Q: What is the target, and where does the binder sit?

A: It is an ester cyclase from Haloglomus, possibly one domain of the protein. The site spans strands bearing aromatic side chains, a helix and neighboring loops.

Q: Here is the target: MDASTATPTTVRERLTEAWNDHDREAMAERYAEELAVPNAEPDTRSRAEQLDAEMAFFESFPDATATIQDLFAAPDGDRVFVRWHVTATHDGNFAGIAPTGNSLSYEEWALYEVADGHITGIRATRDSLEMLEQLDALDWPPEEGEGSW

And the starting design, a 63-residue minibinder: MVSIEELIELFIENREFKKRLIEEIKEKRSAGPDGLDELIEEALQEIDSGNILNKALWRKIRR

Predicted starting complex, target first:
């Protein structure tokens, strides 16, 4: 990617393309060697660690596909917001949950930091309650007598 | 200590807040590039809030 196409929005679009191809090498080209991950512990992650997590996700969800719903950066900013929708089938072990064959459909909100045409920071969230419900991984109803949960 | 019921209610509230912020994003982006910095700060706060709820949920499940 040359400097004229290295805006935060463009870098994040290229990451989506690579992610949808499940292409480790193409994703690797989007990341700096070390990433800040402020909402995690440890709060840094190497490029290899990030890629390993993504590839493990594709092992659990081999048909995972994402569509961008919102993507923007401030005119002079180095941060890009993305809201993207992921669909997948649960075909492998995920977070200790044996494959269910269930469909997964969720959105993720993320803020990416970009410097020198590479991602240097990631903050992301998705609704874990919704996700676990879709995977049949909640083995409790709400407290008894509390309604139709 | 937050009960499971309280945690579920917080997730529902978070979903409603996200819906409102999505509408704000639509409005402000259609009006031009002004205010995008503020939208990014709001989104950051929401991302942080969502992760606090997620961590609390995972602690309940793993026990």
């Amino acid at each position: 990617m040359d400097a004229s196409t290295a805006t935060p929005t463009t870098v994040r679009e290229r990451l989506t393309e690579a992610w949808n191809d499940h292409d480790r090498e193409a994703m690797a080209e989007r990341y700096a060697e070390e990433l800040a991950v402020p909402n995690a512990e440890p709060d840094t992650r190497s490029r290899a660690e990030q890629l390993d997590a993504e590839m493990a996700f594709f092992e659990s969800f081999p048909d995972a596909t994402a569509t961008i719903q919102d993507l923007f950066a401030a005119p002079d900013g180095d941060r890009v917001f993305v809201r993207w929708h992921v669909t997948a089938t649960h075909d492998g072990n995920f977070a200790g949950i044996a494959p269910t064959g269930n469909s997964l459909s969720y959105e993720e909100w993320a803020l990416y930091e970009v410097a020198d045409g590479h991602i240097t920071g990631i903050r992301a969230t998705r609704d874990s309650l919704e996700m676990l419900e879709q995977l049949d991984a909640l083995d409790w109803p709400p407290e008894e007598g509390e309604g139709s949960w | 200590m937050v009960s499971i019921e309280e945690l579920i209610e917080l997730f529902i509230e978070n979903r409603e807040f996200k819906k409102r912020l999505i509408e704000e994003i639509k409005e402000k982006r259609s009006a031009g590039p002004d205010g995008l910095d503020e939208l990014i700060e709001e989104a950051l706060q929401e991302i942080d809030s969502g992760n606090i709820l997620n961590k609390a949920l995972w602690r309940k499940i793993r026990r």

What kind of evidence do we have?

A: The structures and the direction of each binding change are computed, with no measurement to confirm them. Each step mutates the reference, meaning the best binder so far, which meets the target through two helices.

Q: Is binding gained or reduced with R to K at position 15, L to Y at 44 and L to E at 57?

A: Greatly reduced, by prediction. Binder R15 forms a salt bridge with target D127, L44 touches target L111 and R123, and L57 nestles among target S128, L129, L132 and W140. The variant has no reliable placement. Burying a charge at 57 is a plausible cause, but this step cannot separate the mutations.

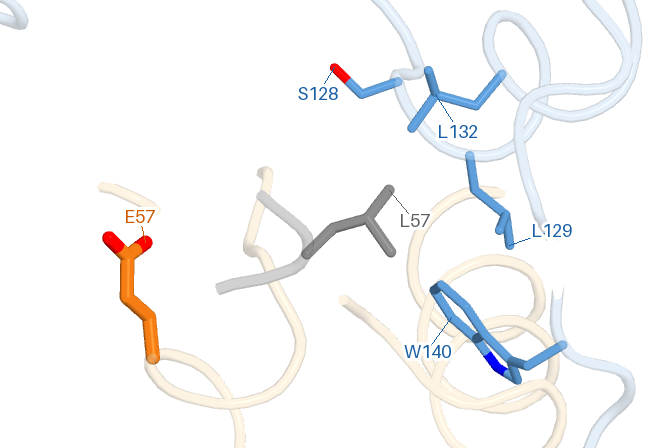
L to E at position 57, overlaid on the reference pose, with the old side chain gray, the new one orange, and target S128, L129, L132 and W140 blue. Only one of the repeated predictions is pictured each time, with dashes for its possible hydrogen bonds; the text follows the consensus of the predictions, so the two can differ.

Q: Is E to D at position 5 with L to F at 36 stronger, weaker or unchanged?

A: Weaker, as modelled. The shorter D5 avoids a like-charge encounter with target E146, while F36 keeps target F72 and A74 and trades P75 for A73. These contacts do not clearly explain the loss.

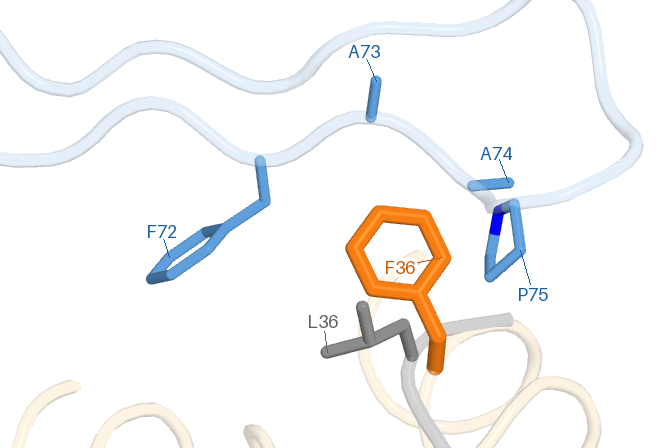
L to F at position 36, beside target F72, A73, A74 and P75.

Q: Do K to R at position 18, L to Q at 21 and K to F at 55 make a better binder?

A: No, a far poorer one is predicted. In the reference, K18 and L21 lie against target W109, and K55 hydrogen-bonds to the backbone of target N39. Polar glutamine may cover the tryptophan less well than leucine, though the variant's contacts are too uncertain to read.

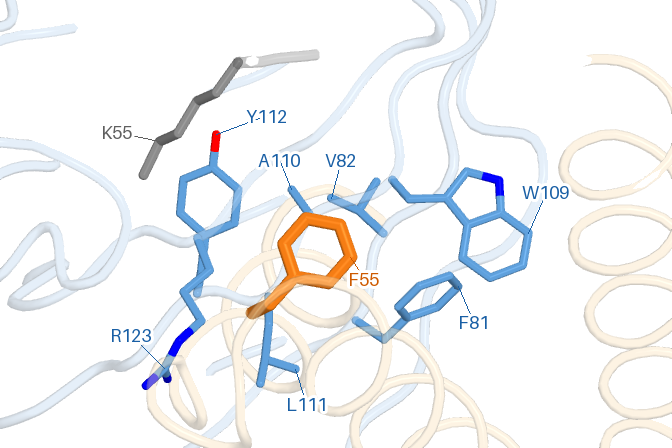
K to F at position 55, overlaid on the reference pose, with target F81, W109, L111 and R123.

Q: Do R to E at position 15 and N to S at 54 raise or lower binding?

A: They lower predicted binding sharply, leaving no dependable pose. Glutamate would put a negative charge beside R15's partner, target D127. Binder N54 hydrogen-bonds to target T125 and S128 and the backbone of R126 and S128, a network that serine may be too short to span.

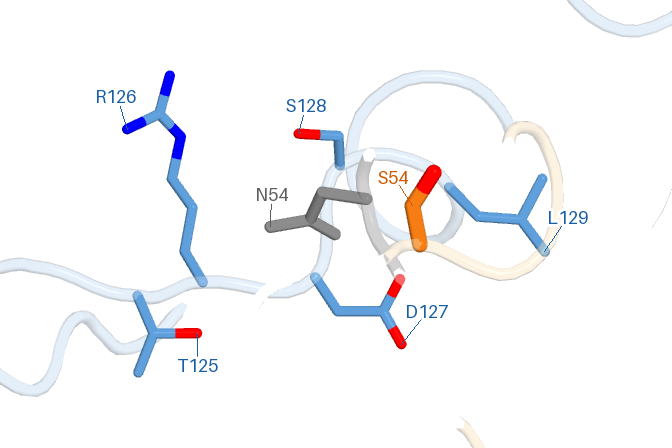
N to S at position 54, with target T125 through L129.

Q: Sort F to Y at position 11 with D to Y at 37: stronger, weaker or no change?

A: Stronger by prediction, and both mutations enter the reference. Y11 keeps phenylalanine's contacts with target D127 and L129. On the second helix, D37 sits near the similarly charged target D76, whereas Y37 rests against target A74 and P75. Binder I47 also gains target L111. Exchanging repulsion for packing may help, although neither mutation is tested alone.

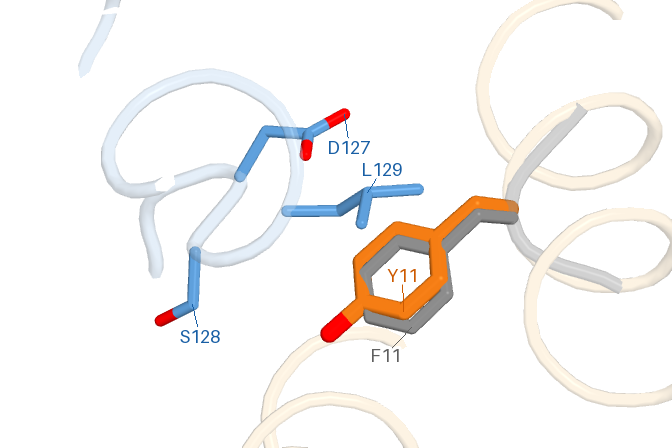
F to Y at position 11, beside target D127, S128 and L129.

Q: Is the version with E to K at position 41 and R to Y at 62 better?

A: No, they are predicted to be on par, so the reference stays. K41 loses glutamate's salt bridge to target R79. Y62 hydrogen-bonds to the backbone of target A95, where arginine has no lasting contact. The effects may cancel, or both may be small.

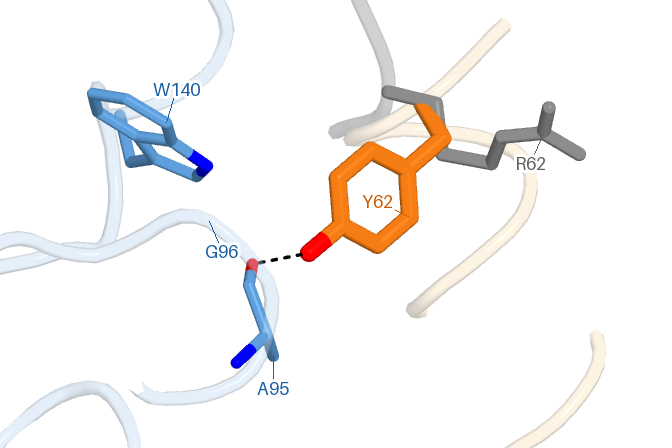
R to Y at position 62, with target A95, G96 and W140.

Q: Is binding gained or reduced with Y to I at position 37 and L to D at 39?

A: Heavily reduced in the prediction, and the binder's placement becomes uncertain. The mutations remove the ring lying on target A74 and P75 and the leucine against target F72. Charged aspartate probably suits that aromatic surface poorly.

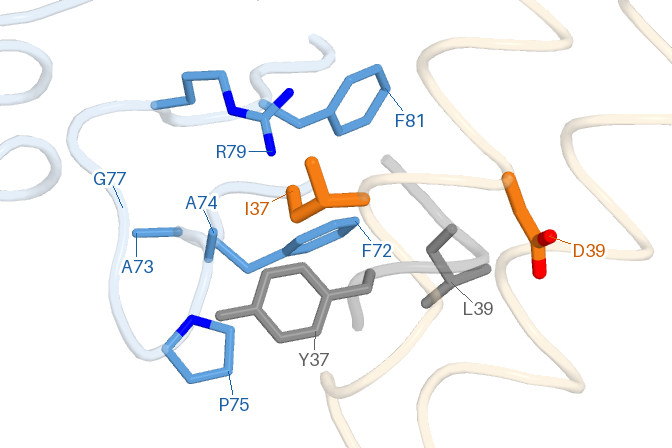
Y to I at position 37 and L to D at 39, with target F72, A74 and P75.

Q: Where do R to T at position 15 and L to P at 39 fall: stronger, weaker or unchanged?

A: Much weaker, as computed, with no trustworthy pose. Threonine cannot form the salt bridge to target D127. Proline replaces the leucine touching target F72 and, lacking a backbone NH, may disrupt the second helix.

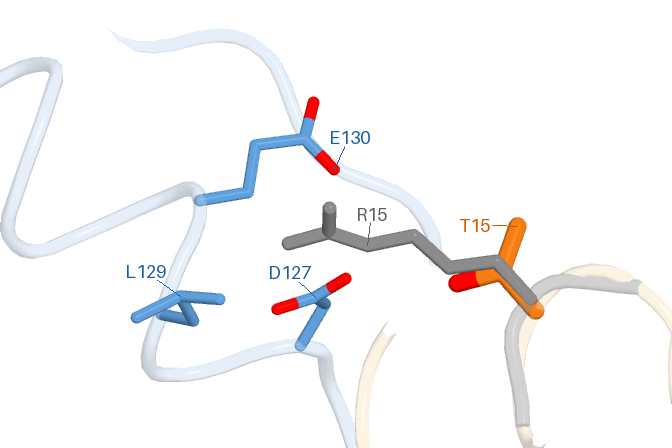
R to T at position 15, with target D127, L129 and E130.

Q: Do R to W at position 29 and I to Y at 61 improve on the reference?

A: No, predicted binding is far poorer. W29 exchanges a salt bridge with target D70 for packing against F72. Y61 meets target L132 and A137, where isoleucine only grazes L132 and L138. Despite some gains elsewhere, binder L36 and L39 lose target F72, and binder I25 loses target F81. The larger rings may displace existing packing.

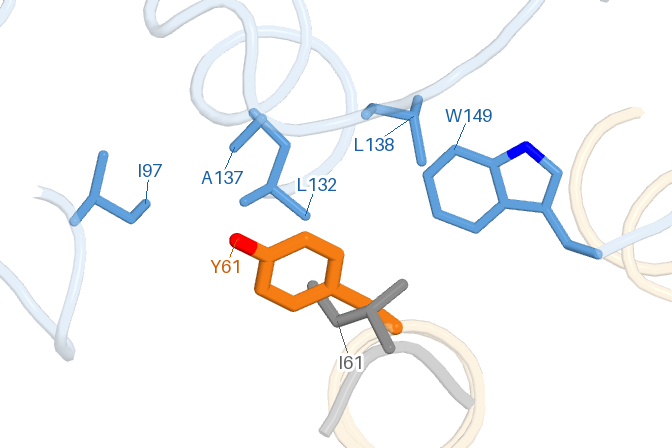
I to Y at position 61, with target L132, A137 and L138.

Q: Does binding rise or fall with I to M at position 4 and L to E at 57?

A: It is predicted to fall steeply. Binder I4 and L57 both touch target W140, and L57 also meets target S128, L129 and L132. The variant cannot be placed reliably, which again casts suspicion on a charge in this largely nonpolar patch.

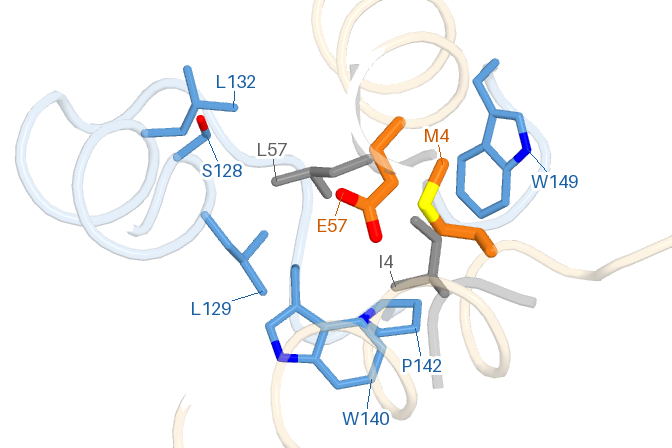
L to E at position 57 and I to M at 4, with target L129, L132 and W140.

Q: Which bin takes I to K at position 40 with W to I at 58: stronger, weaker or no change?

A: Weaker, by a wide predicted margin, with no clear pose. Binder I40 sits against target F72 and L111, and W58 against target L132. Lysine brings charge to one hydrophobic contact while isoleucine shrinks the other, and either could be responsible.

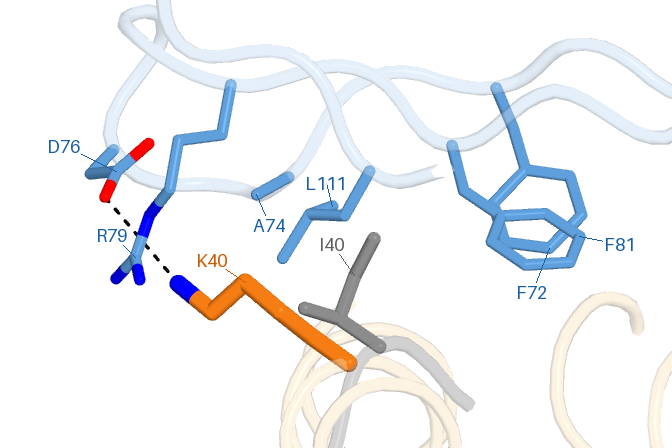
I to K at position 40, with target F72, F81 and L111.

Q: Is the binder better with R to H at position 15 and I to M at 25?

A: No, it is modelled as about equal, and neither mutation is kept. H15 gives up the salt bridge to target D127. M25 retains target F72 and F81 and adds W109, while binder I40 picks up target R79. The bridge therefore seems dispensable, at least alongside M25.

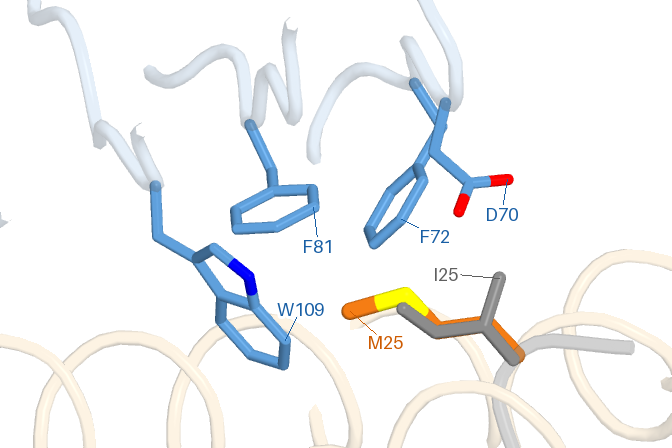
I to M at position 25, with target F72, F81 and W109.

Q: Is binding gained or reduced with I to V at position 40, L to Y at 44 and K to M at 55?

A: Reduced, by prediction. The smaller V40 touches target A74 instead of F72 and L111, while Y44 keeps leucine's partners, target L111 and R123. M55 loses a faint contact with target N39, and binder E41 loses its bridge to target R79. Thinner packing at 40 may contribute.

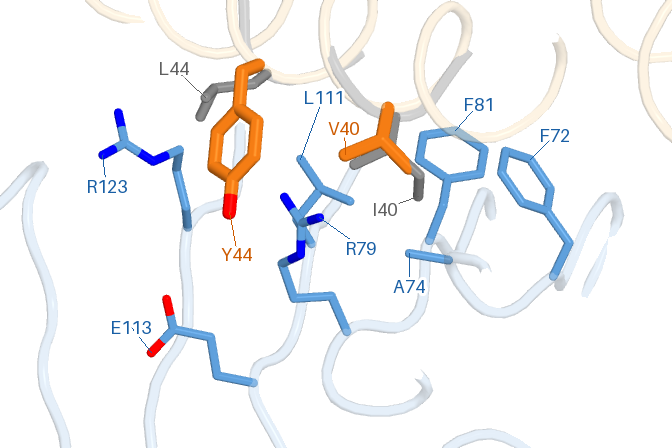
I to V at position 40 and L to Y at 44, with target F72, A74, L111 and R123.

Q: Sort I to R at position 4, E to I at 46 and R to Q at 63: stronger, weaker or unchanged?

A: Stronger, as predicted, and all three join the reference. R4 keeps isoleucine's contact with target W140 and adds backbone-mediated hydrogen bonds with target P141 and E143. I46 touches target W109 as glutamate does, but without the charge. Neither residue at 63 makes a stable contact. Binder L7 also reaches target W140, although E5 nears the like-charged target E143. The new bonds and the nonpolar I46 could each help.

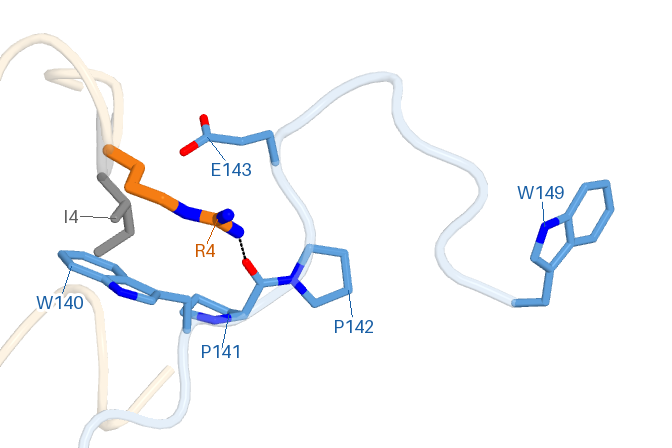
I to R at position 4, with target W140, P141 and E143.

Q: Do I to T at position 22 and R to V at 29 give a better binder?

A: No, predicted binding is comparable, so the reference stands. T22 only brushes target D70, R83 and W109, whereas isoleucine rests on the latter two. V29 trades a hydrogen bond to the backbone of target L71 for contact with F72. Binder A43 gains target W109, while I25 loses target F81 and Y37 loses target D76. The contacts do not explain why this costs so little.

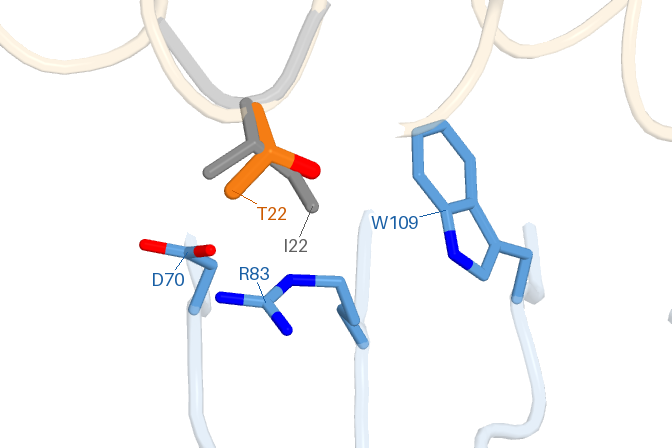
I to T at position 22, with target D70, R83 and W109.

Q: Do R to N at position 29, L to E at 57 and K to R at 60 raise or lower binding?

A: They are expected to lower it greatly, and no credible pose emerges. In the reference, R29 bonds to the backbone of target L71, and K60 touches target W140 and pairs with E143. L57 occupies the patch around target L129, L132 and W140. Glutamate there accompanies a large loss each time, though always with other mutations.

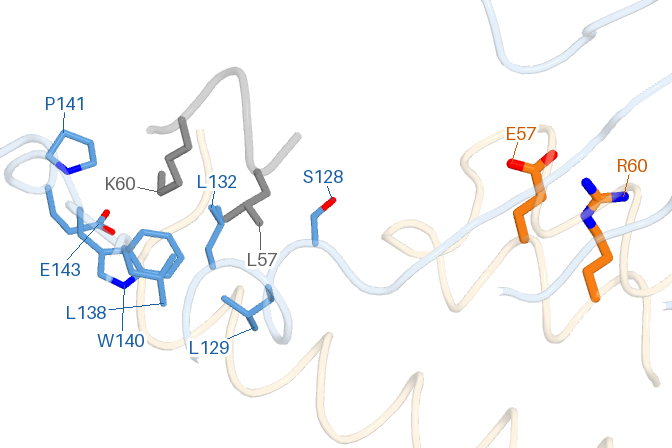
L to E at position 57 and K to R at 60, overlaid on the reference pose, with target L129, L132, W140 and E143.

Q: Is Y to P at position 11 with R to K at 15 stronger, weaker or unchanged?

A: Far weaker, as modelled. P11 keeps target L129 but loses D127, and K15 merely skims D127 where arginine forms a salt bridge. Binder R4 also loses its bond to target E143, and K60 its contact with target W140. Proline may distort the first helix.

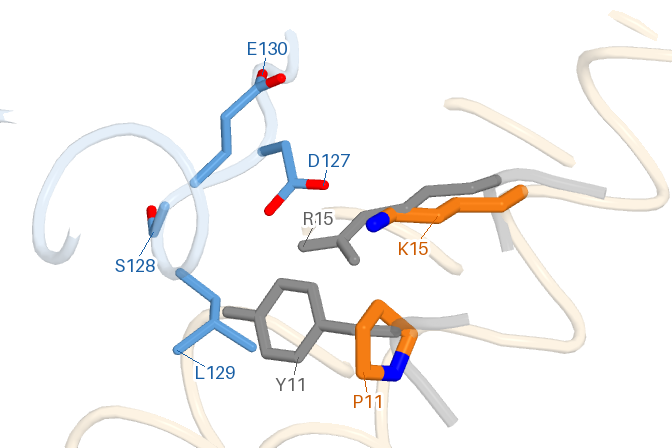
Y to P at position 11 and R to K at 15, with target D127 through E130.

Q: Which design comes out best overall?

A: The one carrying R4, Y11, Y37, I46 and Q63. It has a confidently modelled interface and is predicted to bind better than the start.

Its sequence is: MVSREELIELYIENREFKKRLIEEIKEKRSAGPDGLYELIEEALQIIDSGNILNKALWRKIRQ

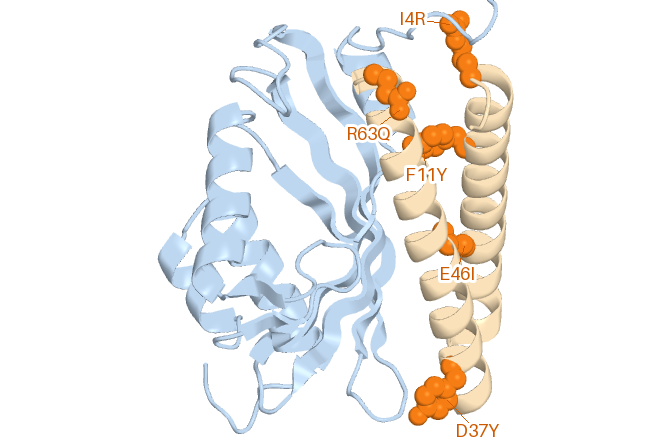
The final complex, with the target pale blue, the binder pale orange and side chains that differ from the start as orange spheres.

Q: What does this target want from a binder?

A: The predictions favor nonpolar side chains over two patches. Binder L21, I25, L36, L39, I40, L44, I46 and I47 cover the strands around target F72, F81, W109 and L111. Binder L7, I8, L57 and W58 cover the region of target L129, L132 and W140. Between the patches, the amides of N51 and N54 hydrogen-bond around target T125, and D48 pairs with target R123.

At the edges, the favored design has tyrosine at 37 in place of an acid near target D76, and arginine at 4 to combine packing with hydrogen bonding. Positions 15, 22, 29 and 41 tolerate some changes. The predictions argue against charges at 39, 40 and 57, prolines within the helices, and paired bulky rings at 29 and 61. Because every step combines mutations, these preferences for individual positions remain inferences.